# Designing a minibinder for mobile mystery protein B

The target is mobile mystery protein B, from Pseudomonadota.

Target sequence: MTFTKGCSAIRGAGRERFAGLKKNIGCEPIQIAIKLNHLLGNVAYWIEHKVFLFDEIAVRFHRELVWIHAFPNGNGRHARYMTDALLTQCGCPEFSWGSGNLVSICEVRDRYIKSLREADKGDYVALLAFARS

Starting binder sequence: DDDDDDDDDDDDDASISSSIYYLLRIVVVTILTMMISDVEEELRRAENDPEARAELEEKLDLLKRLLAREIRRIARRFARDFRRRRQ

The predicted pose of the binder on its target:
Amino acid sequence: MTFTKGCSAIRGAGRERFAGLKKNIGCEPIQIAIKLNHLLGNVAYWIEHKVFLFDEIAVRFHRELVWIHAFPNGNGRHARYMTDALLTQCGCPEFSWGSGNLVSICEVRDRYIKSLREADKGDYVALLAFARS
Amino acid sequence: DDDDDDDDDDDDDASISSSIYYLLRIVVVTILTMMISDVEEELRRAENDPEARAELEEKLDLLKRLLAREIRRIARRFARDFRRRRQ
């Protein structure tokens, strides 16, 4: 995933090639905290002002959590869990995340990844369809 | 060290239900807690590299400060909700 690529670009400084840049290792935690707070502010705004239907609020929330990529692994699983919790707290049915399909788990995962790539481009249609499938 | 970060977010979230507010804050707390755990593991692996340990300890301190800020936000909202229930 690309969230750590910014930090990897700083890590691209390698071991000690950029001694001054190593002092900015803490920037990633601050950047993640900033991105999370912006996301939460946006979600609160979308809910209050009904900017999107709630399913779209939920998939945008989910995609942003995945994009922040705070963990080495499990970002998708964590984001799906938190998204379903958000839906439940707002009185909406949880997403099925492709579990209603009669295809292999590998195909379900491939559709999920593809739909996330479309959301990265700003097109949430596939992710919305996948989340309720 | 974390006594001056009380400036803004509580009131901005006032229009959503407290349960949604707490859920959104738990997202941040969970992420920060797991990042702290990752840094602590890296510290254990770097026990023979004092320079790397110093850098990791600085990162750990920042993460703990951010976590403490989030816990204060939750506590302030909870205290406010408790006062409203008594009124």

Every structure and outcome here is a computed view of the interface, and none is a laboratory measurement.

## The ends of the first helix and their neighbors

Q: In trial 1, is the binder's Met34Ser + Met35Leu predicted to help or harm binding?

A: Neither, really, so the starting design remains the running best. On the binder's first helix, Met34 rests against target Phe71, which the short serine only grazes. Leu35 keeps methionine's hydrophobic contact with target Ile32 and adds target Pro29. Elsewhere, one contact appears and others lapse, including binder Arg25's hydrogen bond to target Asn37. Gains and losses may roughly cancel.

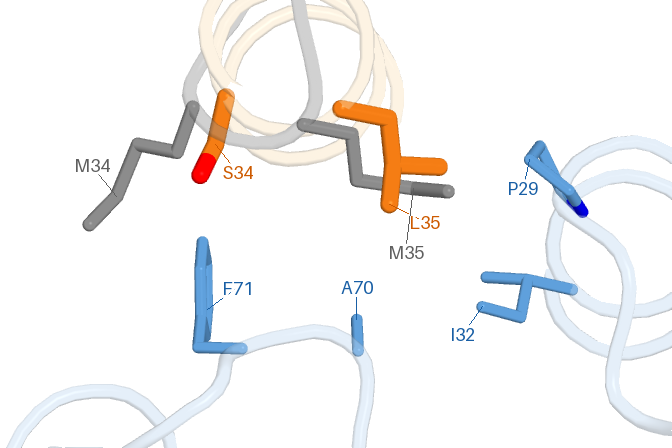
Met34Ser + Met35Leu near target Pro29, Ile32 and Phe71, with old side chains gray, new ones orange and target residues blue. Throughout, dashed lines are the polar contacts of just the one model drawn; only those that persist from model to model count as bonds in the text.

Q: In trial 2, should Ser15Arg + Leu63Asp be labelled gain, loss or neutral for predicted binding?

A: Loss, and a large one. Binder Ser15, in the leading loop, starts out hydrogen-bonded to target Glu48, while Leu63, on the second helix, meets target Pro29. The variant cannot be placed reliably, so its contacts are unknown. Putting charged aspartate against a nonpolar ring is plausibly costly, but either mutation could be responsible.

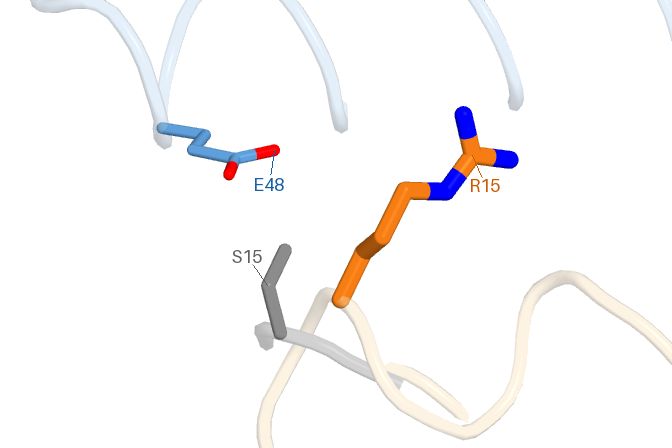
Ser15Arg beside target Glu48.

Q: In trial 3, would Ser15Asn + Met34Ser be a gain or a loss for modelled binding?

A: Neither one. Binder Asn15 stays against target Glu48 without serine's hydrogen bond, and Ser34 this time keeps the contact with target Phe71. Neither that bond nor methionine's length appears essential.

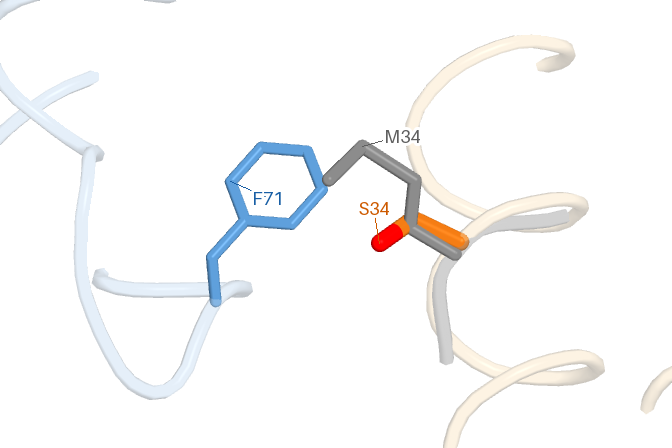
Met34Ser beside target Phe71.

Q: In trial 4, can Met35Thr + Glu70Asp be regarded as beneficial for predicted engagement of the target?

A: No, it is detrimental. In the running best, Met35 lies against target Ile32 and second-helix Glu70 only brushes target Asn37. The variant has no dependable placement to inspect. Since leucine is tolerated at position 35, threonine may be too short or polar, though Glu70Asp could also contribute.

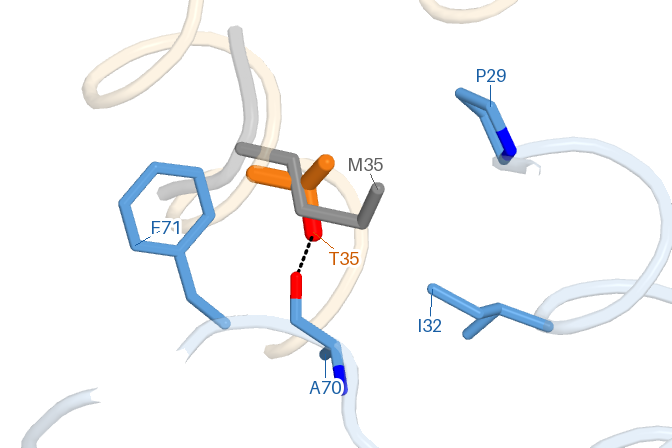
Met35Thr near target Pro29, Ile32 and Phe71.

## The central face of the first helix

Q: In trial 5, is Ile20Phe + Thr30Met expected to help or harm binding?

A: It harms. Binder Ile20 sits against target Cys90, and Thr30 just reaches target His78. With both enlarged, the binder's position becomes uncertain. Crowding along the helix is a possible cause, but there are no new contacts to confirm it.

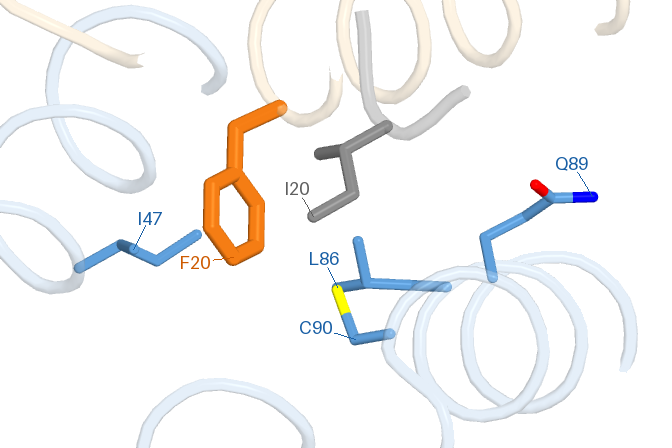
Ile20Phe near target Ile47, Leu86, Gln89 and Cys90.

Q: In trial 6, is Arg25Gln + Glu55Leu a gain, a loss or neutral for computed binding?

A: Neutral. Binder Arg25's hydrogen bond to target Asn37 gives way to glutamine leaning on target Leu40, which binder Val28 releases. Binder Ile16 and Tyr21 pick up contacts that may compensate. Position 55, on the second helix, has no lasting target contact with either side chain.

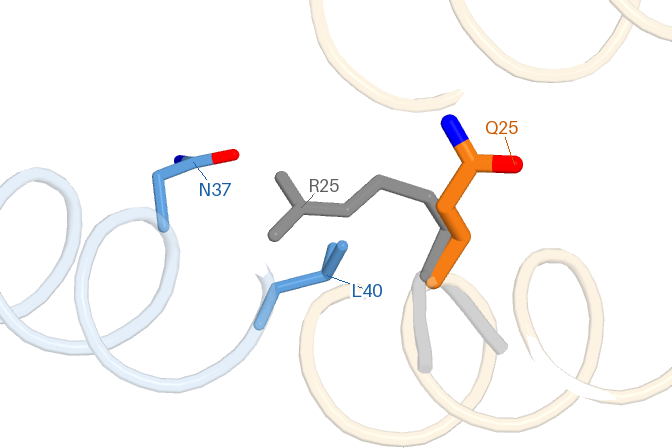
Arg25Gln near target Asn37 and Leu40.

Q: In trial 7, does Ile31Leu + Glu51Met benefit predicted engagement?

A: No, it is detrimental. Binder Ile31 nestles among target Leu36, Phe71 and His78, and leucine loses the histidine. Second-helix position 51 makes no steady contact before or after. Isoleucine and leucine have the same size but branch differently, so shape at position 31 is the likelier explanation, although it is not tested alone.

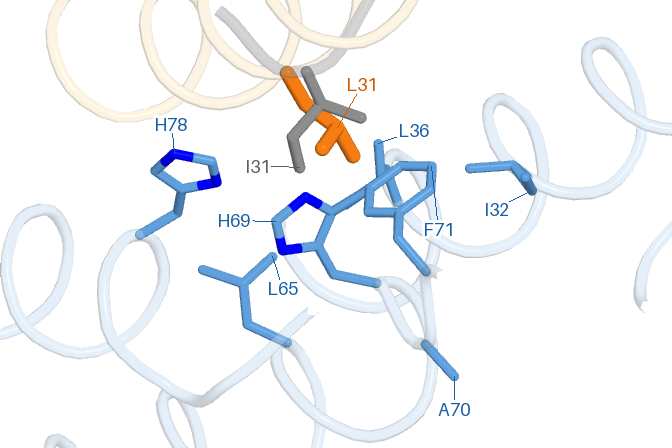
Ile31Leu among target Leu36, Phe71 and His78.

Q: In trial 8, would Leu23Ile + Val28Tyr be a gain or a loss for predicted binding?

A: Neither one, and the starting design is still the running best. Binder position 23 keeps target Gln89 but trades target Ala85 and Leu86 for Cys90. Tyr28 retains valine's contacts with target Leu36 and Leu40 and hydrogen-bonds to target Asn37. Binder Arg73 loses its own bond to that asparagine, so one polar partner may simply replace another.

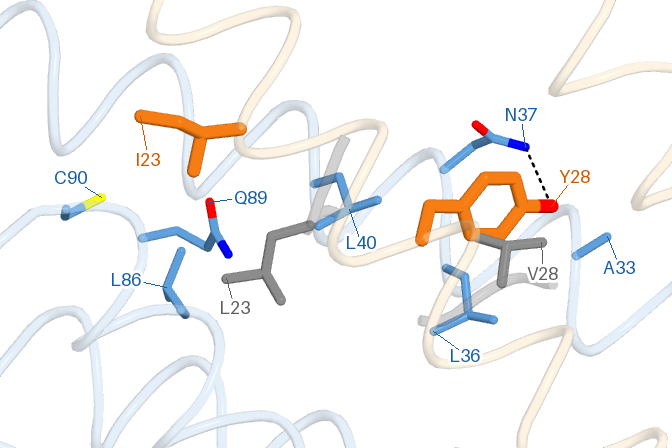
Leu23Ile + Val28Tyr near target Leu36, Asn37, Leu40, Gln89 and Cys90.

Q: In trial 9, is Leu23Phe + Ile26His predicted to help or harm binding?

A: It helps greatly, and both mutations enter the running best. Binder Phe23 meets target Ala85, Leu86 and Gln89, just as leucine does, while position 26 has no steady partner either way. Binder Thr30 takes over from Val27 against target Met82, and binder Glu58 reaches target Ile25. The broad aromatic ring may cover its largely nonpolar patch more fully, but a contribution from His26 cannot be excluded.

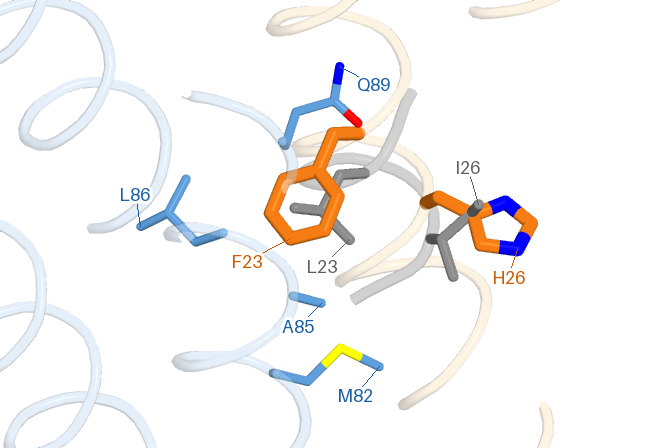
Leu23Phe + Ile26His with target Met82, Ala85, Leu86 and Gln89.

Q: In trial 10, which label fits Phe23Thr + Arg73Ile for modelled binding: gain, loss or neutral?

A: Loss. Binder Thr23 keeps target Leu86 and Gln89 but no longer reaches Ala85. On the second helix, Ile73 gives up arginine's now faint contact with target Asn37. This fits a preference for a large hydrophobic side chain at position 23, without isolating it.

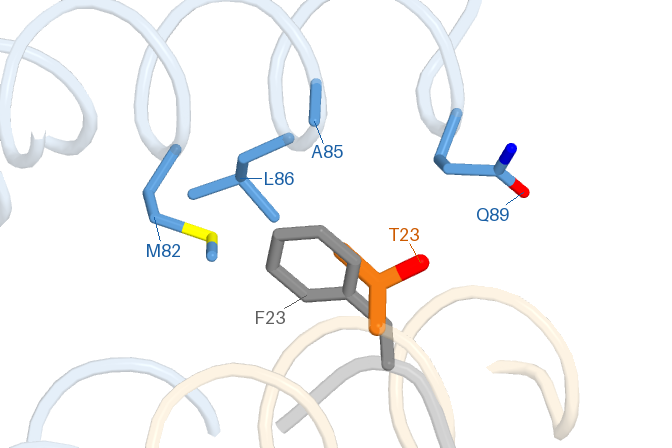
Phe23Thr near target Ala85, Leu86 and Gln89.

## The second helix and the flanking contacts

Q: In trial 11, would Met34Leu + Lys59Phe be a gain or a loss for computed binding?

A: A large loss. On the second helix, Lys59 lies along target Pro29 and forms a salt bridge with target Glu28. Uncharged phenylalanine keeps only the proline contact. Binder Met34 touches target Phe71 and His78, whereas leucine merely skims the histidine. The binder shifts, and its Glu58 and Leu62 leave target Ile25 and Gly26. Lysine may help hold this helix in place.

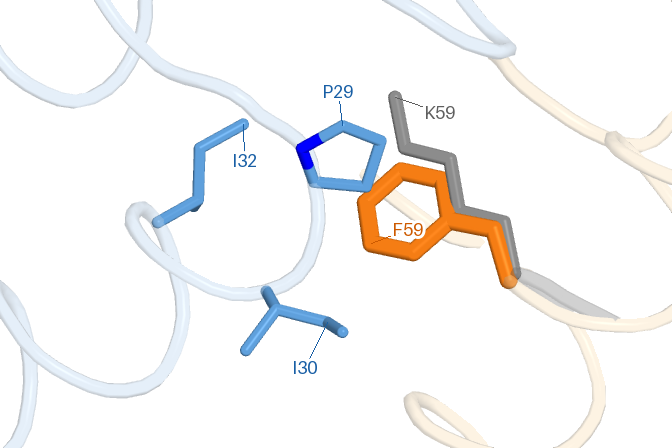
Lys59Phe near target Pro29, Ile30 and Ile32, with the old binder laid onto the new pose.

Q: In trial 12, can Lys59Tyr + Glu70Phe be regarded as beneficial for predicted engagement?

A: No, it is strongly detrimental. Binder Tyr59 loses the salt bridge, though it touches target Ile25 and Pro29 and hydrogen-bonds to the backbone of target Cys27. Phe70 replaces a glancing contact with target Asn37 by settling on target Leu36 and Leu40. The binder again moves, losing the same Glu58 and Leu62 contacts and Arg25's hydrogen bond. The new contacts apparently do not repay the disruption.

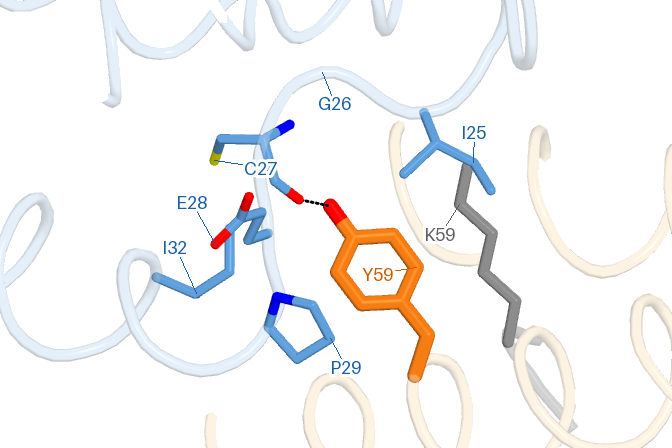
Lys59Tyr near target Ile25, Cys27, Glu28 and Pro29.

Q: In trial 13, is Ile20Ala + Arg73Gln expected to help or harm binding?

A: It harms greatly. First-helix Ile20 spans target Ile47 and Cys90, and alanine holds neither. Gln73 drops arginine's light touch on target Asn37, and binder Lys59 loses its salt bridge. Together with trial 5, this suggests that position 20 suits a medium-sized hydrophobic residue, although both trials carry a second mutation.

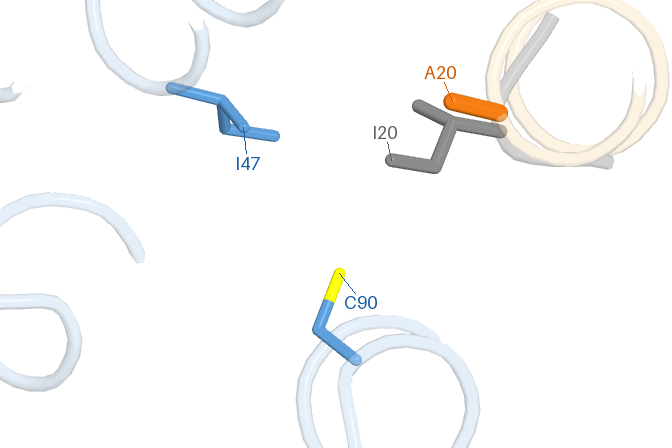
Ile20Ala near target Ile47 and Cys90.

## The leading loop and the patch around target Pro29

Q: In trial 14, is Ile16Leu + Lys59Gln a gain, a loss or neutral for predicted binding?

A: Loss. In the binder's loop, Leu16 keeps target Ala44 and adds target Ile47. Gln59, however, lacks the salt bridge and scarcely reaches target Pro29, and binder Glu58 and Leu62 again lose contacts. Glutamine is shorter than lysine and uncharged, which may outweigh anything the loop gains.

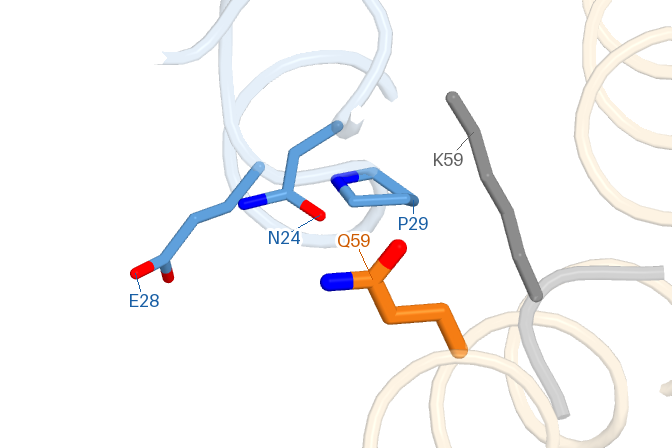
Lys59Gln near target Asn24, Glu28 and Pro29.

Q: In trial 15, would Asp7Leu + Asp13Met be a gain or a loss for modelled binding?

A: A gain, and both mutations join Phe23 and His26 in the running best. Neither loop aspartate has a steady target partner, nor does Leu7, but Met13 settles on target Leu40 and Ala44. Binder Glu58 releases target Ile25. Flexible, nonpolar methionine plausibly extends the hydrophobic interface, though removing negative charge from this acidic loop could also matter.

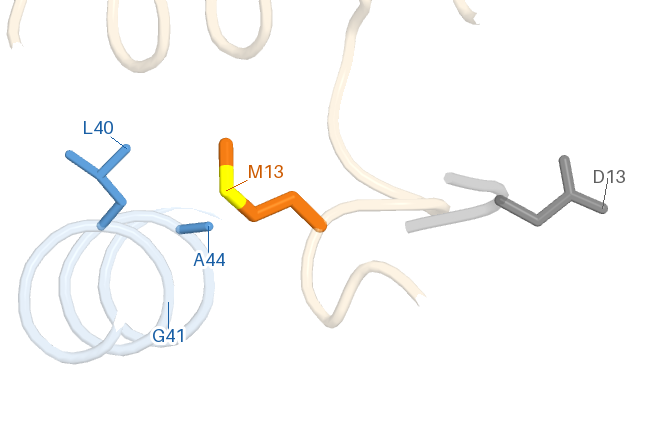
Asp13Met near target Leu40, Gly41 and Ala44, with the old binder laid onto the new pose.

Q: In trial 16, does Lys59Ala + Leu66Arg benefit computed engagement of the target?

A: No, it is strongly detrimental. In the running best, Lys59 now rests on target Pro29 without the salt bridge, and alanine only grazes target Gly26 and Pro29. Second-helix Leu66 covers target Pro29 and Ala33, whereas arginine just brushes target Ile30. Binder Arg25 and Val28 also lose contacts. Both mutations remove nonpolar packing, which suggests that lysine's long carbon chain may matter as well as its charge.

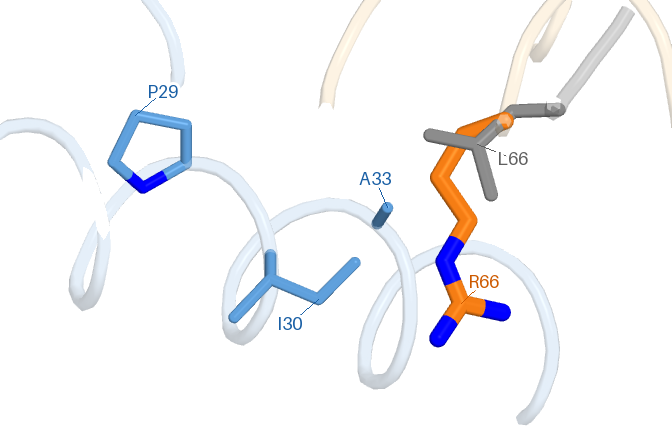
Leu66Arg near target Pro29, Ile30 and Ala33.

Q: In trial 17, is Asp38Gln + Leu66Arg predicted to help or harm binding?

A: It harms. On the first helix, Gln38 rests on target Pro72, which aspartate only skims. Binder Arg66 keeps target Ala33 but loses target Pro29. Both trials containing this arginine fall behind, suggesting that a charged group suits this nonpolar patch less well than leucine.

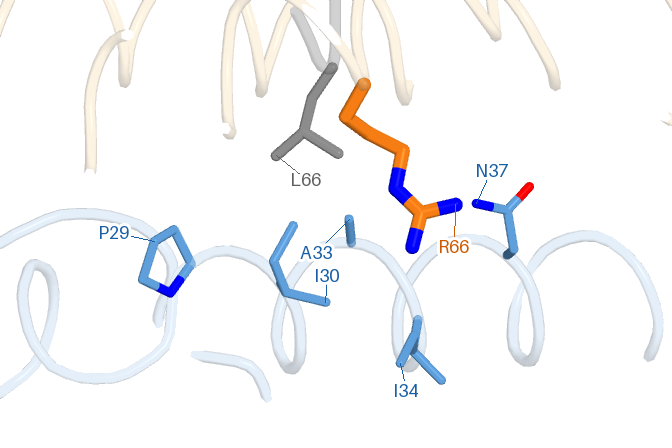
Leu66Arg near target Pro29, Ala33 and Asn37.

Q: In trial 18, should Glu42Arg + Lys59Ala be labelled gain, loss or neutral for predicted binding?

A: Loss, and a large one. First-helix Glu42 has no steady target contact, and arginine gains only a faint one with target Ile25. Binder Ala59 brushes the same residue but gives up target Pro29. With Leu66 intact this time, losing lysine's packing is a plausible cause, though the charge reversal at position 42 may contribute.

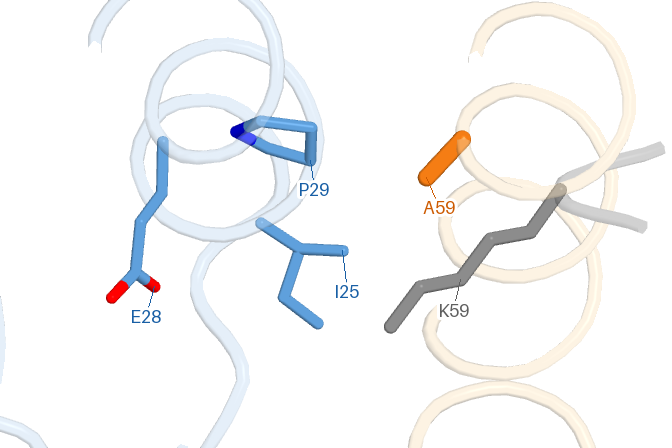
Lys59Ala near target Ile25, Glu28 and Pro29.

## The whole interface

The overall best is the design from trial 15, carrying Asp7Leu + Asp13Met + Leu23Phe + Ile26His. It is predicted to bind far better than the starting design, and its interface is modelled with confidence.

Final binder sequence: DDDDDDLDDDDDMASISSSIYYFLRHVVVTILTMMISDVEEELRRAENDPEARAELEEKLDLLKRLLAREIRRIARRFARDFRRRRQ

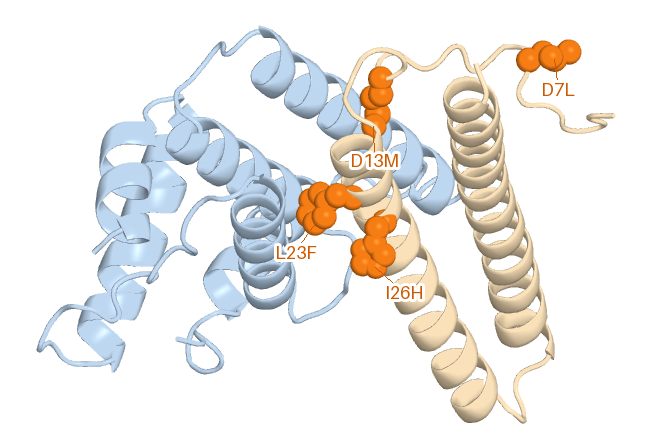
The final complex, with the target pale blue, the binder pale orange and side chains that differ from the start as orange spheres.

The predictions favor a hydrophobic first-helix face with well-matched shapes: medium-sized Ile20 against target Ile47 and Cys90, aromatic Phe23 over target Ala85, Leu86 and Gln89, and Ile31 among target Leu36, Phe71 and His78. Binder Leu24, Val27, Val28 and a methionine or leucine at position 35 fill out this face, and Met13 extends it onto target Leu40 and Ala44. On the second helix, they favor Lys59 with Leu62, Leu63 and Leu66 around target Pro29. The hydrogen bonds from binder Ser15 and Arg25 appear more negotiable.

Because mutations come in pairs, these preferences remain inferences. The predictions argue against replacing binder Lys59, placing charge at positions 63 or 66, greatly resizing position 20, changing the branching at 31, or putting threonine at 23 or 35. They favor adding nonpolar coverage while both helices keep their existing footing.